Q: The target is a DUF2087 domain-containing protein, possibly just one domain of it. The site mixes charged, polar and aromatic side chains across helices and loops. How can an antibody Fv cover such a surface without stranding polar groups away from water?

Target: MEDNKMTESEMKFRDATIRNFFDKEGRLKSIPGQKKKKLVLLEHLISKLNAENQYTEKEINAFIKQYHDDFCTIRREFIVQGFMDREDNMYRINGREMWTKWEELK

Starting design: VH: QVQLLESGGKLVKPGGSLRLSCAASGFRFAIHEMIWIRQAPGKGLEWISYIDSIGKSTIYADSLMGRFTISRDNAKNSLYLQMNSLRTEDTAVYYCARGGNDFYDGGGGEDALDHWGQGTLVTVSS VL: DIVMTQSPLSLPVTPGEPASISCRSSQSLYNYYYGNVLEWYLQKPGQSPQLLIYLVSNRASGVPDRFSGSGSGTDFTLKISRVEAEDAGVYYCMQNLNRRYTFGGGTKVEIK

Folding the sequences together gives this model.
Amino acid sequence: MEDNKMTESEMKFRDATIRNFFDKEGRLKSIPGQKKKKLVLLEHLISKLNAENQYTEKEINAFIKQYHDDFCTIRREFIVQGFMDREDNMYRINGREMWTKWEELK
Amino acid sequence: QVQLLESGGKLVKPGGSLRLSCAASGFRFAIHEMIWIRQAPGKGLEWISYIDSIGKSTIYADSLMGRFTISRDNAKNSLYLQMNSLRTEDTAVYYCARGGNDFYDGGGGEDALDHWGQGTLVTVSS
Amino acid sequence: DIVMTQSPLSLPVTPGEPASISCRSSQSLYNYYYGNVLEWYLQKPGQSPQLLIYLVSNRASGVPDRFSGSGSGTDFTLKISRVEAEDAGVYYCMQNLNRRYTFGGGTKVEIK
């Protein structure tokens, strides 16, 4: 397996990014323009889902809408960045080996 | 300001059914995972069930043998526990607790049980 | 299920003395995203449990700095540097890996 432990420096960057982009009520203020920070936020949202479940599009939309109104953009990013796979209108969370990993960006 | 208020605990006969409720206020209920925990008189804490923020994923302690069902209604800020085929060993105070911390909502850690209700007593006795 | 084993089961303490409570898990509590998912709770007499420590070593809001947590993997410790009368109650460790929560059996701290 390729699940390396996250370093203290990486945890600090992740936590600071989440703090900067989520408000005190847990809403995402804006989708980051910088790819590294965007991936941090996408991974954070994925962490709140169950990797053993499959979700309908309606369920994923409802989940994302609790955090941000532009659920279509975020849902598409889940697919593009490898966090999720879609087949027959069902979404499932991919193993971490498939994810675009923010830790591997410069 | 965060409040969780359990209700519905009462005396029931073995084999009976009972539905517990947990009313949430003072926070965004819909983004929190929710948990039921019980404590038999004079005993330790026992986890019962988990439900994710959207009500899709539910997990139960194996000891329940499929007799309990957790559910939630995010429009009503309410969590439920349906208990069927009750036994005397189900006698306990039942707590609801919230999990899933979105960073600044009260200082608990992520997925920690940072707020608990006062509990509701279920007594199963003939 | 992950079994959480606490020791001691009962801990009488003189006010002002340190106290230490051990918690051992039957398997590693490491989660890639969160780290070691181990929490400590205190249930004071007649009250609901309250969160003391999350993710091994982080104090919850309002928890005095005389409480500290440490450990990794399968072995974890809660320390109270100078026990006060208000610290009496039952302490529980809990793991929350894979959202199947399990509690330790509890440690009753009594003030002598």

A: It has to match shape and polarity position by position. All structures and binding outcomes here are computer predictions, not measurements. H: and L: mark the binder's heavy and light chains, unprefixed residues are the target's, and numbering runs sequentially along each chain.

Q: L:Tyr33, in CDR-L1, rests against Arg14, Glu43, His44 and Ser47, hydrogen-bonding to His44 and, through its backbone, to Arg14. How does predicted binding shift, if at all, with L:Y33R?

A: It barely shifts, so the starting sequence remains the working design. Arginine keeps those hydrogen bonds and forms a salt bridge with Glu43, which may offset the loss of the ring's packing.

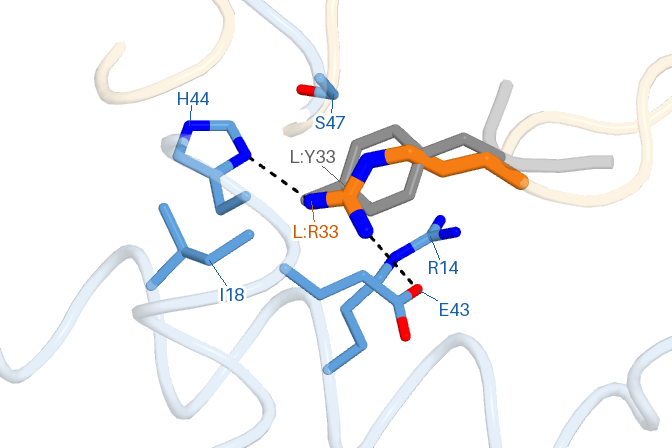
L:Y33R, with the old side chain gray, the new one orange, and target residues including Arg14, Glu43 and His44 blue. Dashes in these pictures mark polar contacts in a single prediction; some don't hold up in repeat predictions, and the text doesn't count them.

Q: Tell me plainly whether L:Y33D, at the same tyrosine, helps or harms predicted binding.

A: It harms it badly, and no reliable bound arrangement emerges. Aspartate is probably too short to span the patch as tyrosine and arginine do, and it brings negative charge near Glu43.

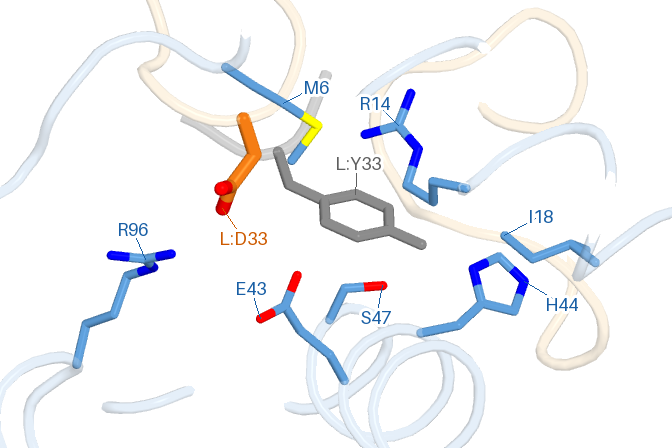
L:Y33D laid onto the earlier design's pose, with Arg14, Glu43, His44 and Ser47.

Q: H:Lys56, in CDR-H2, lies against Tyr55, forms a salt bridge with Glu59 and hydrogen-bonds to the Gln54 backbone. Does H:K56V make the binder bind better in the model?

A: Yes, predicted binding goes up, and this variant becomes the working design. Valine gives up the polar bonds but still sits against Tyr55 and Glu59, and H:Ile54 now reaches Glu59 too. Compact packing seems worth more here than a flexible lysine's charge pair.

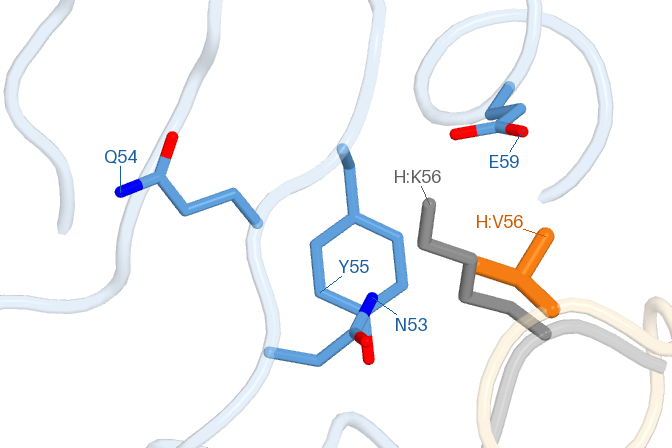
H:K56V beside Gln54, Tyr55 and Glu59.

Q: H:Asp102, in CDR-H3, only grazes His44. Which way does H:D102P move predicted binding?

A: It hardly moves, and the edit is not kept. Proline makes no lasting target contact, and H:Tyr104 leaves Lys24. The aspartate apparently contributes little.

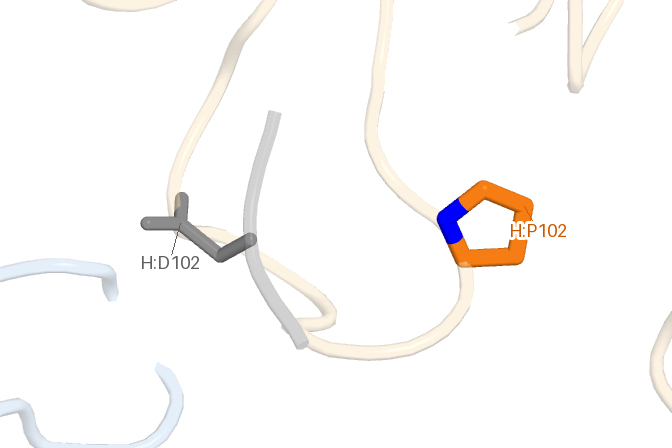
H:D102P, with the old binder laid onto the new pose and no target residue close enough to draw.

Q: H:Ser53, in CDR-H2, just brushes Phe63. Is H:S53I expected to help or harm?

A: Neither, really, so serine stays. Isoleucine nestles against Phe63, Gln66 and Tyr67, and H:Phe103 picks up Phe22. The contacts don't explain why this extra packing brings no gain.

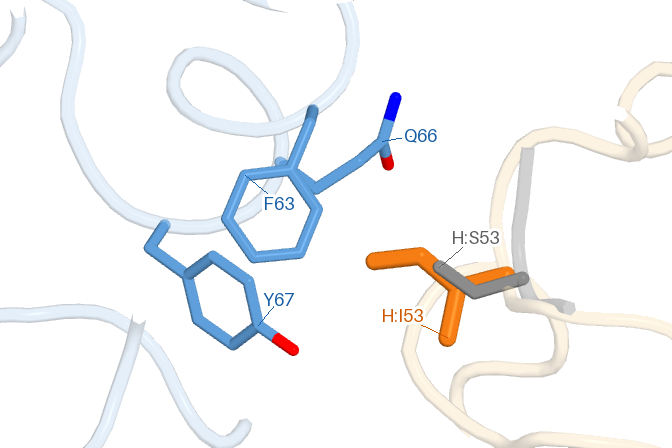
H:S53I with Phe63, Gln66 and Tyr67.

Q: H:Ser57, also in CDR-H2, hydrogen-bonds to Asn50 and sits against it and Asn53. Does H:S57V improve predicted binding?

A: No, it is far worse, with no dependable placement on the target. Valine cannot replace the hydroxyl's hydrogen bond, and its branched side chain may crowd the asparagines.

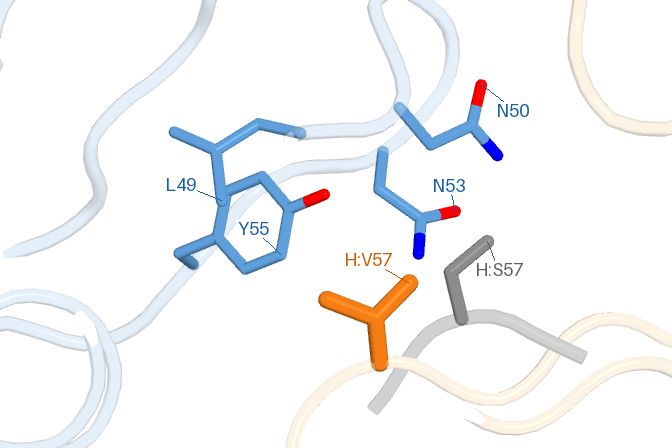
H:S57V near Asn50, Asn53 and Tyr55.

Q: H:Tyr104, in CDR-H3, leans on Lys24 and Gly26. How does computed binding shift with H:Y104G?

A: It stays about level, and the working design is unchanged. Glycine has no consistent target contact, and H:Ile31 loses Tyr67. The ring's contact with this target loop looks dispensable.

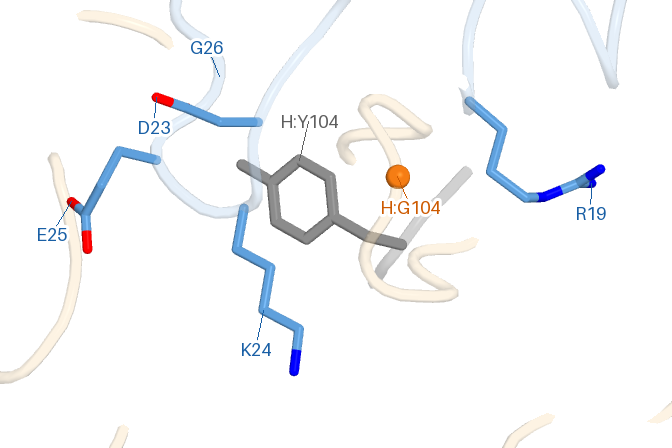
H:Y104G beside Lys24, Glu25 and Gly26.

Q: L:Arg99, in CDR-L3, hydrogen-bonds to the backbone of Ser47 and Leu49. Does L:R99F help or harm in the prediction?

A: It harms greatly. Phenylalanine settles against Leu49 and Asn50 but cannot donate hydrogen bonds to the carbonyls at this helix end. H:Arg28, H:Ile31 and H:Ile54 also lose some packing, suggesting that the arginine helps position the whole Fv.

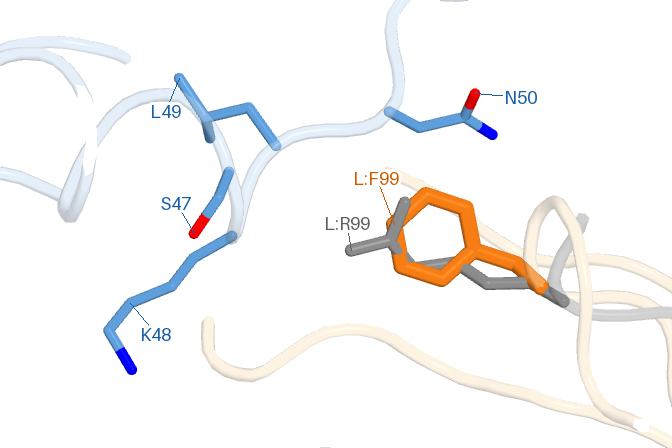
L:R99F with Ser47, Leu49 and Asn50.

Q: H:Asn101, in CDR-H3, has no persistent contact with the target. Is H:N101E predicted to bind better?

A: No, it falls steeply, and the model finds no convincing complex. Direct contacts offer no explanation. Perhaps asparagine supports the loop's shape, or the added charge is unwelcome among the acidic residues of CDR-H3.

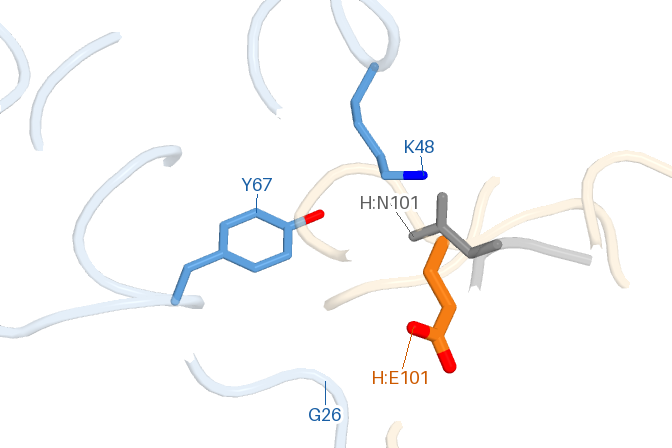
H:N101E laid onto the earlier design's pose, with Gly26, Lys48 and Tyr67.

Q: H:Ile54, in CDR-H2, fits against Tyr55, Glu59 and Phe63. What shift is predicted for H:I54V?

A: A large one downward. Valine retains only Phe63, and H:Tyr104 slips off Lys24. Although just a carbon smaller, it probably lacks the reach to fill this hollow.

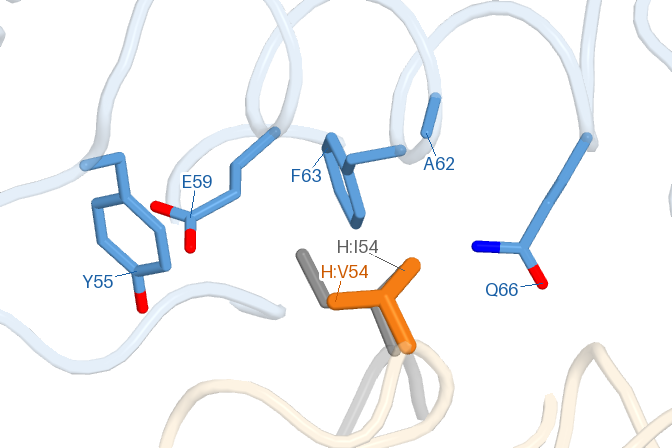
H:I54V among Tyr55, Glu59 and Phe63.

Q: H:Arg28, in CDR-H1, hydrogen-bonds to the backbone of Glu25 and Gln66, and lies against Glu25 and the similarly charged Arg27. Tell me whether H:R28I helps or harms modelled binding.

A: It harms severely, leaving no trustworthy pose. Isoleucine removes the like-charge pairing but cannot make the backbone hydrogen bonds, which likely matter much more.

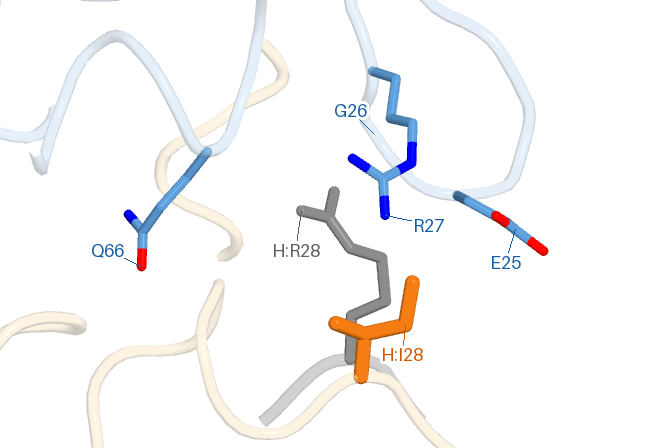
H:R28I laid onto the earlier design's pose, with Glu25, Arg27 and Gln66.

Q: H:Glu33, in CDR-H1, makes only glancing contact with Lys48. Does H:E33D raise predicted binding?

A: Yes, it rises, and the edit joins H:K56V in the working design. Aspartate has no stable target contact, but L:Tyr34 now meets Ser47. The benefit looks indirect: a shorter side chain with the same charge may let neighbouring loops settle better.

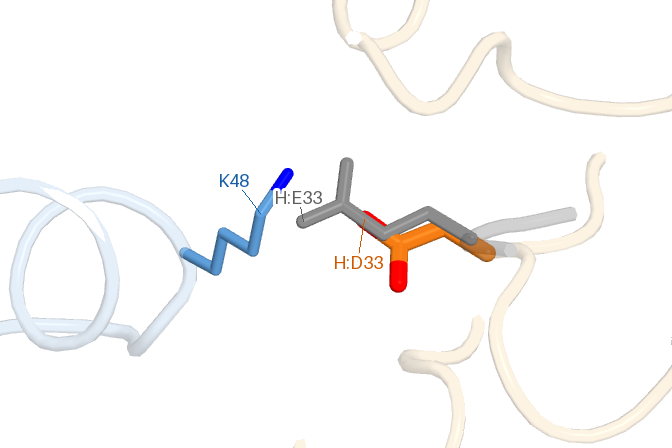
H:E33D near Lys48.

Q: H:Ser53 still only skims Phe63. How does predicted binding respond to H:S53F?

A: It drops sharply. The ring reaches Phe63, Gln66 and Tyr67, and new contacts appear elsewhere, including H:Tyr50 with Asn50 and H:Glu110 with Lys48. But H:Ile54 loses Glu59, H:Tyr104 loses Lys24 and L:Tyr32 loses Met6. The ring may be bulky enough to disturb how the Fv sits.

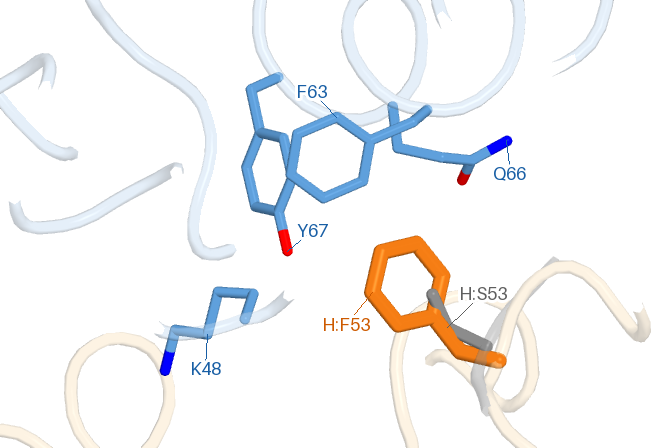
H:S53F with Lys48, Phe63, Gln66 and Tyr67.

Q: At that same serine, with H:Asp33 now present, does H:S53I help or harm predicted binding?

A: It helps, and enters the working design. Isoleucine again contacts Phe63, Gln66 and Tyr67. H:Ile54 gains Ala62, and H:Arg28 adds a hydrogen bond to Gln66 while H:Ile31 lets go of that residue. L:Tyr32 trades Met6 and its Arg96 hydrogen bond for packing against Trp99. Only H:E33D separates this variant from the earlier neutral one, so the shorter acid may allow a fit in which isoleucine pays off, though phenylalanine does not.

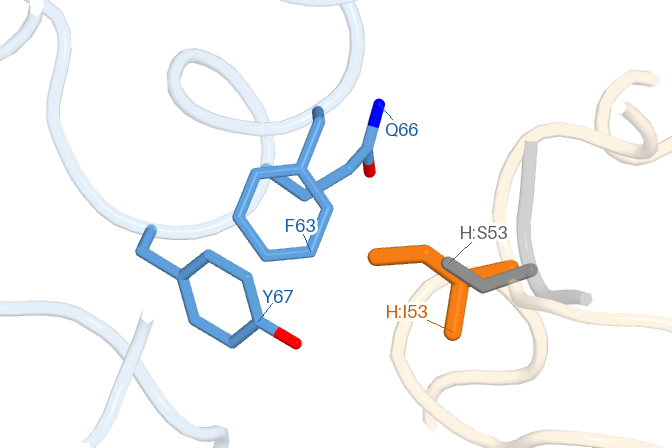
H:S53I in the H:Asp33 design, with Phe63, Gln66 and Tyr67.

Q: L:Tyr101, in CDR-L3, has no regular target contact. Does L:Y101V make for better computed binding?

A: No, it is worse. Valine doesn't engage the target either. H:Phe103 loses Lys48 and L:Tyr34 loses its hydrogen bond to Ser47, although H:Tyr104 and H:Glu110 make new contacts with Lys24 and Lys48, respectively. The tyrosine may brace the surrounding loops.

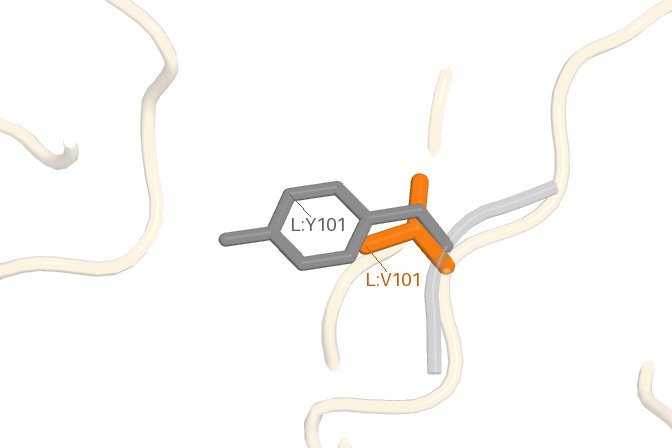
L:Y101V, with no target residue close enough to draw.

Q: H:Glu110, in CDR-H3, forms a salt bridge with Lys48. Does predicted binding shift with H:E110A?

A: Not appreciably, so glutamate stays. Alanine loses the bridge, H:Phe103 leaves Lys48, and H:Asp102 comes to rest against His44. The charge pair may be worth little more than the cost of taking its partners out of water.

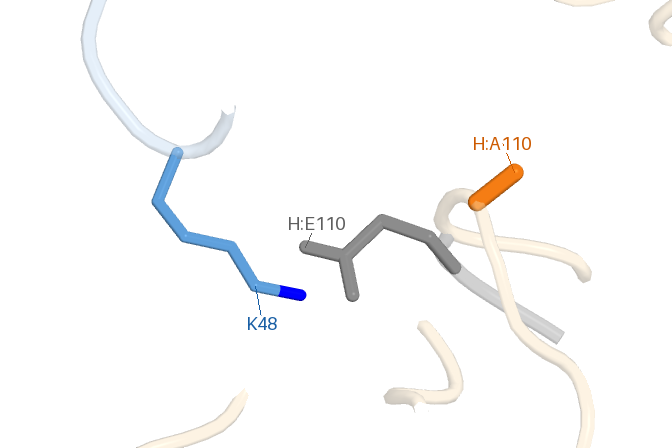
H:E110A near Lys48.

Q: Which design comes out best overall?

A: The one carrying H:E33D/H:S53I/H:K56V. It is predicted to bind far better than the start, with a confidently modelled interface.

Final design: VH: QVQLLESGGKLVKPGGSLRLSCAASGFRFAIHDMIWIRQAPGKGLEWISYIDIIGVSTIYADSLMGRFTISRDNAKNSLYLQMNSLRTEDTAVYYCARGGNDFYDGGGGEDALDHWGQGTLVTVSS VL: DIVMTQSPLSLPVTPGEPASISCRSSQSLYNYYYGNVLEWYLQKPGQSPQLLIYLVSNRASGVPDRFSGSGSGTDFTLKISRVEAEDAGVYYCMQNLNRRYTFGGGTKVEIK

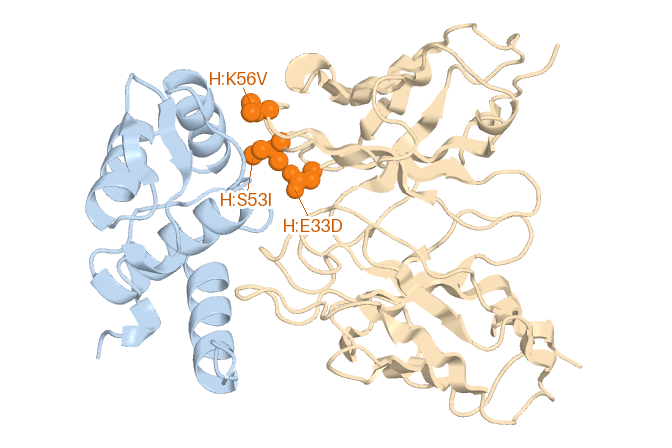
The whole final complex, with the target pale blue, the binder pale orange and the side chains that differ from the start as orange spheres.

Q: What does this target want from a binder?

A: The predictions favor close aliphatic packing from CDR-H2 along the stretch from Tyr55 to Tyr67: isoleucine at H:54, valine at H:56, and isoleucine at H:53 when paired with aspartate at H:33. Size matters, since valine at H:54 appears too small and phenylalanine at H:53 too large.

Around that patch they favor specific hydrogen bonds: arginines at H:28 and L:99 to the target backbone, and serine at H:57 to Asn50. The hydrophobic replacements tried at these positions all cost heavily. L:33 suits a long side chain that can reach His44, either tyrosine or arginine, and not aspartate.

They also favor keeping H:Asn101 and L:Tyr101, which matter despite making no sustained target contact. H:102, H:104 and H:110 each tolerate the substitution tried. Avoid judging an edit by its salt bridges or added contacts alone, as neither reliably raises predicted binding here.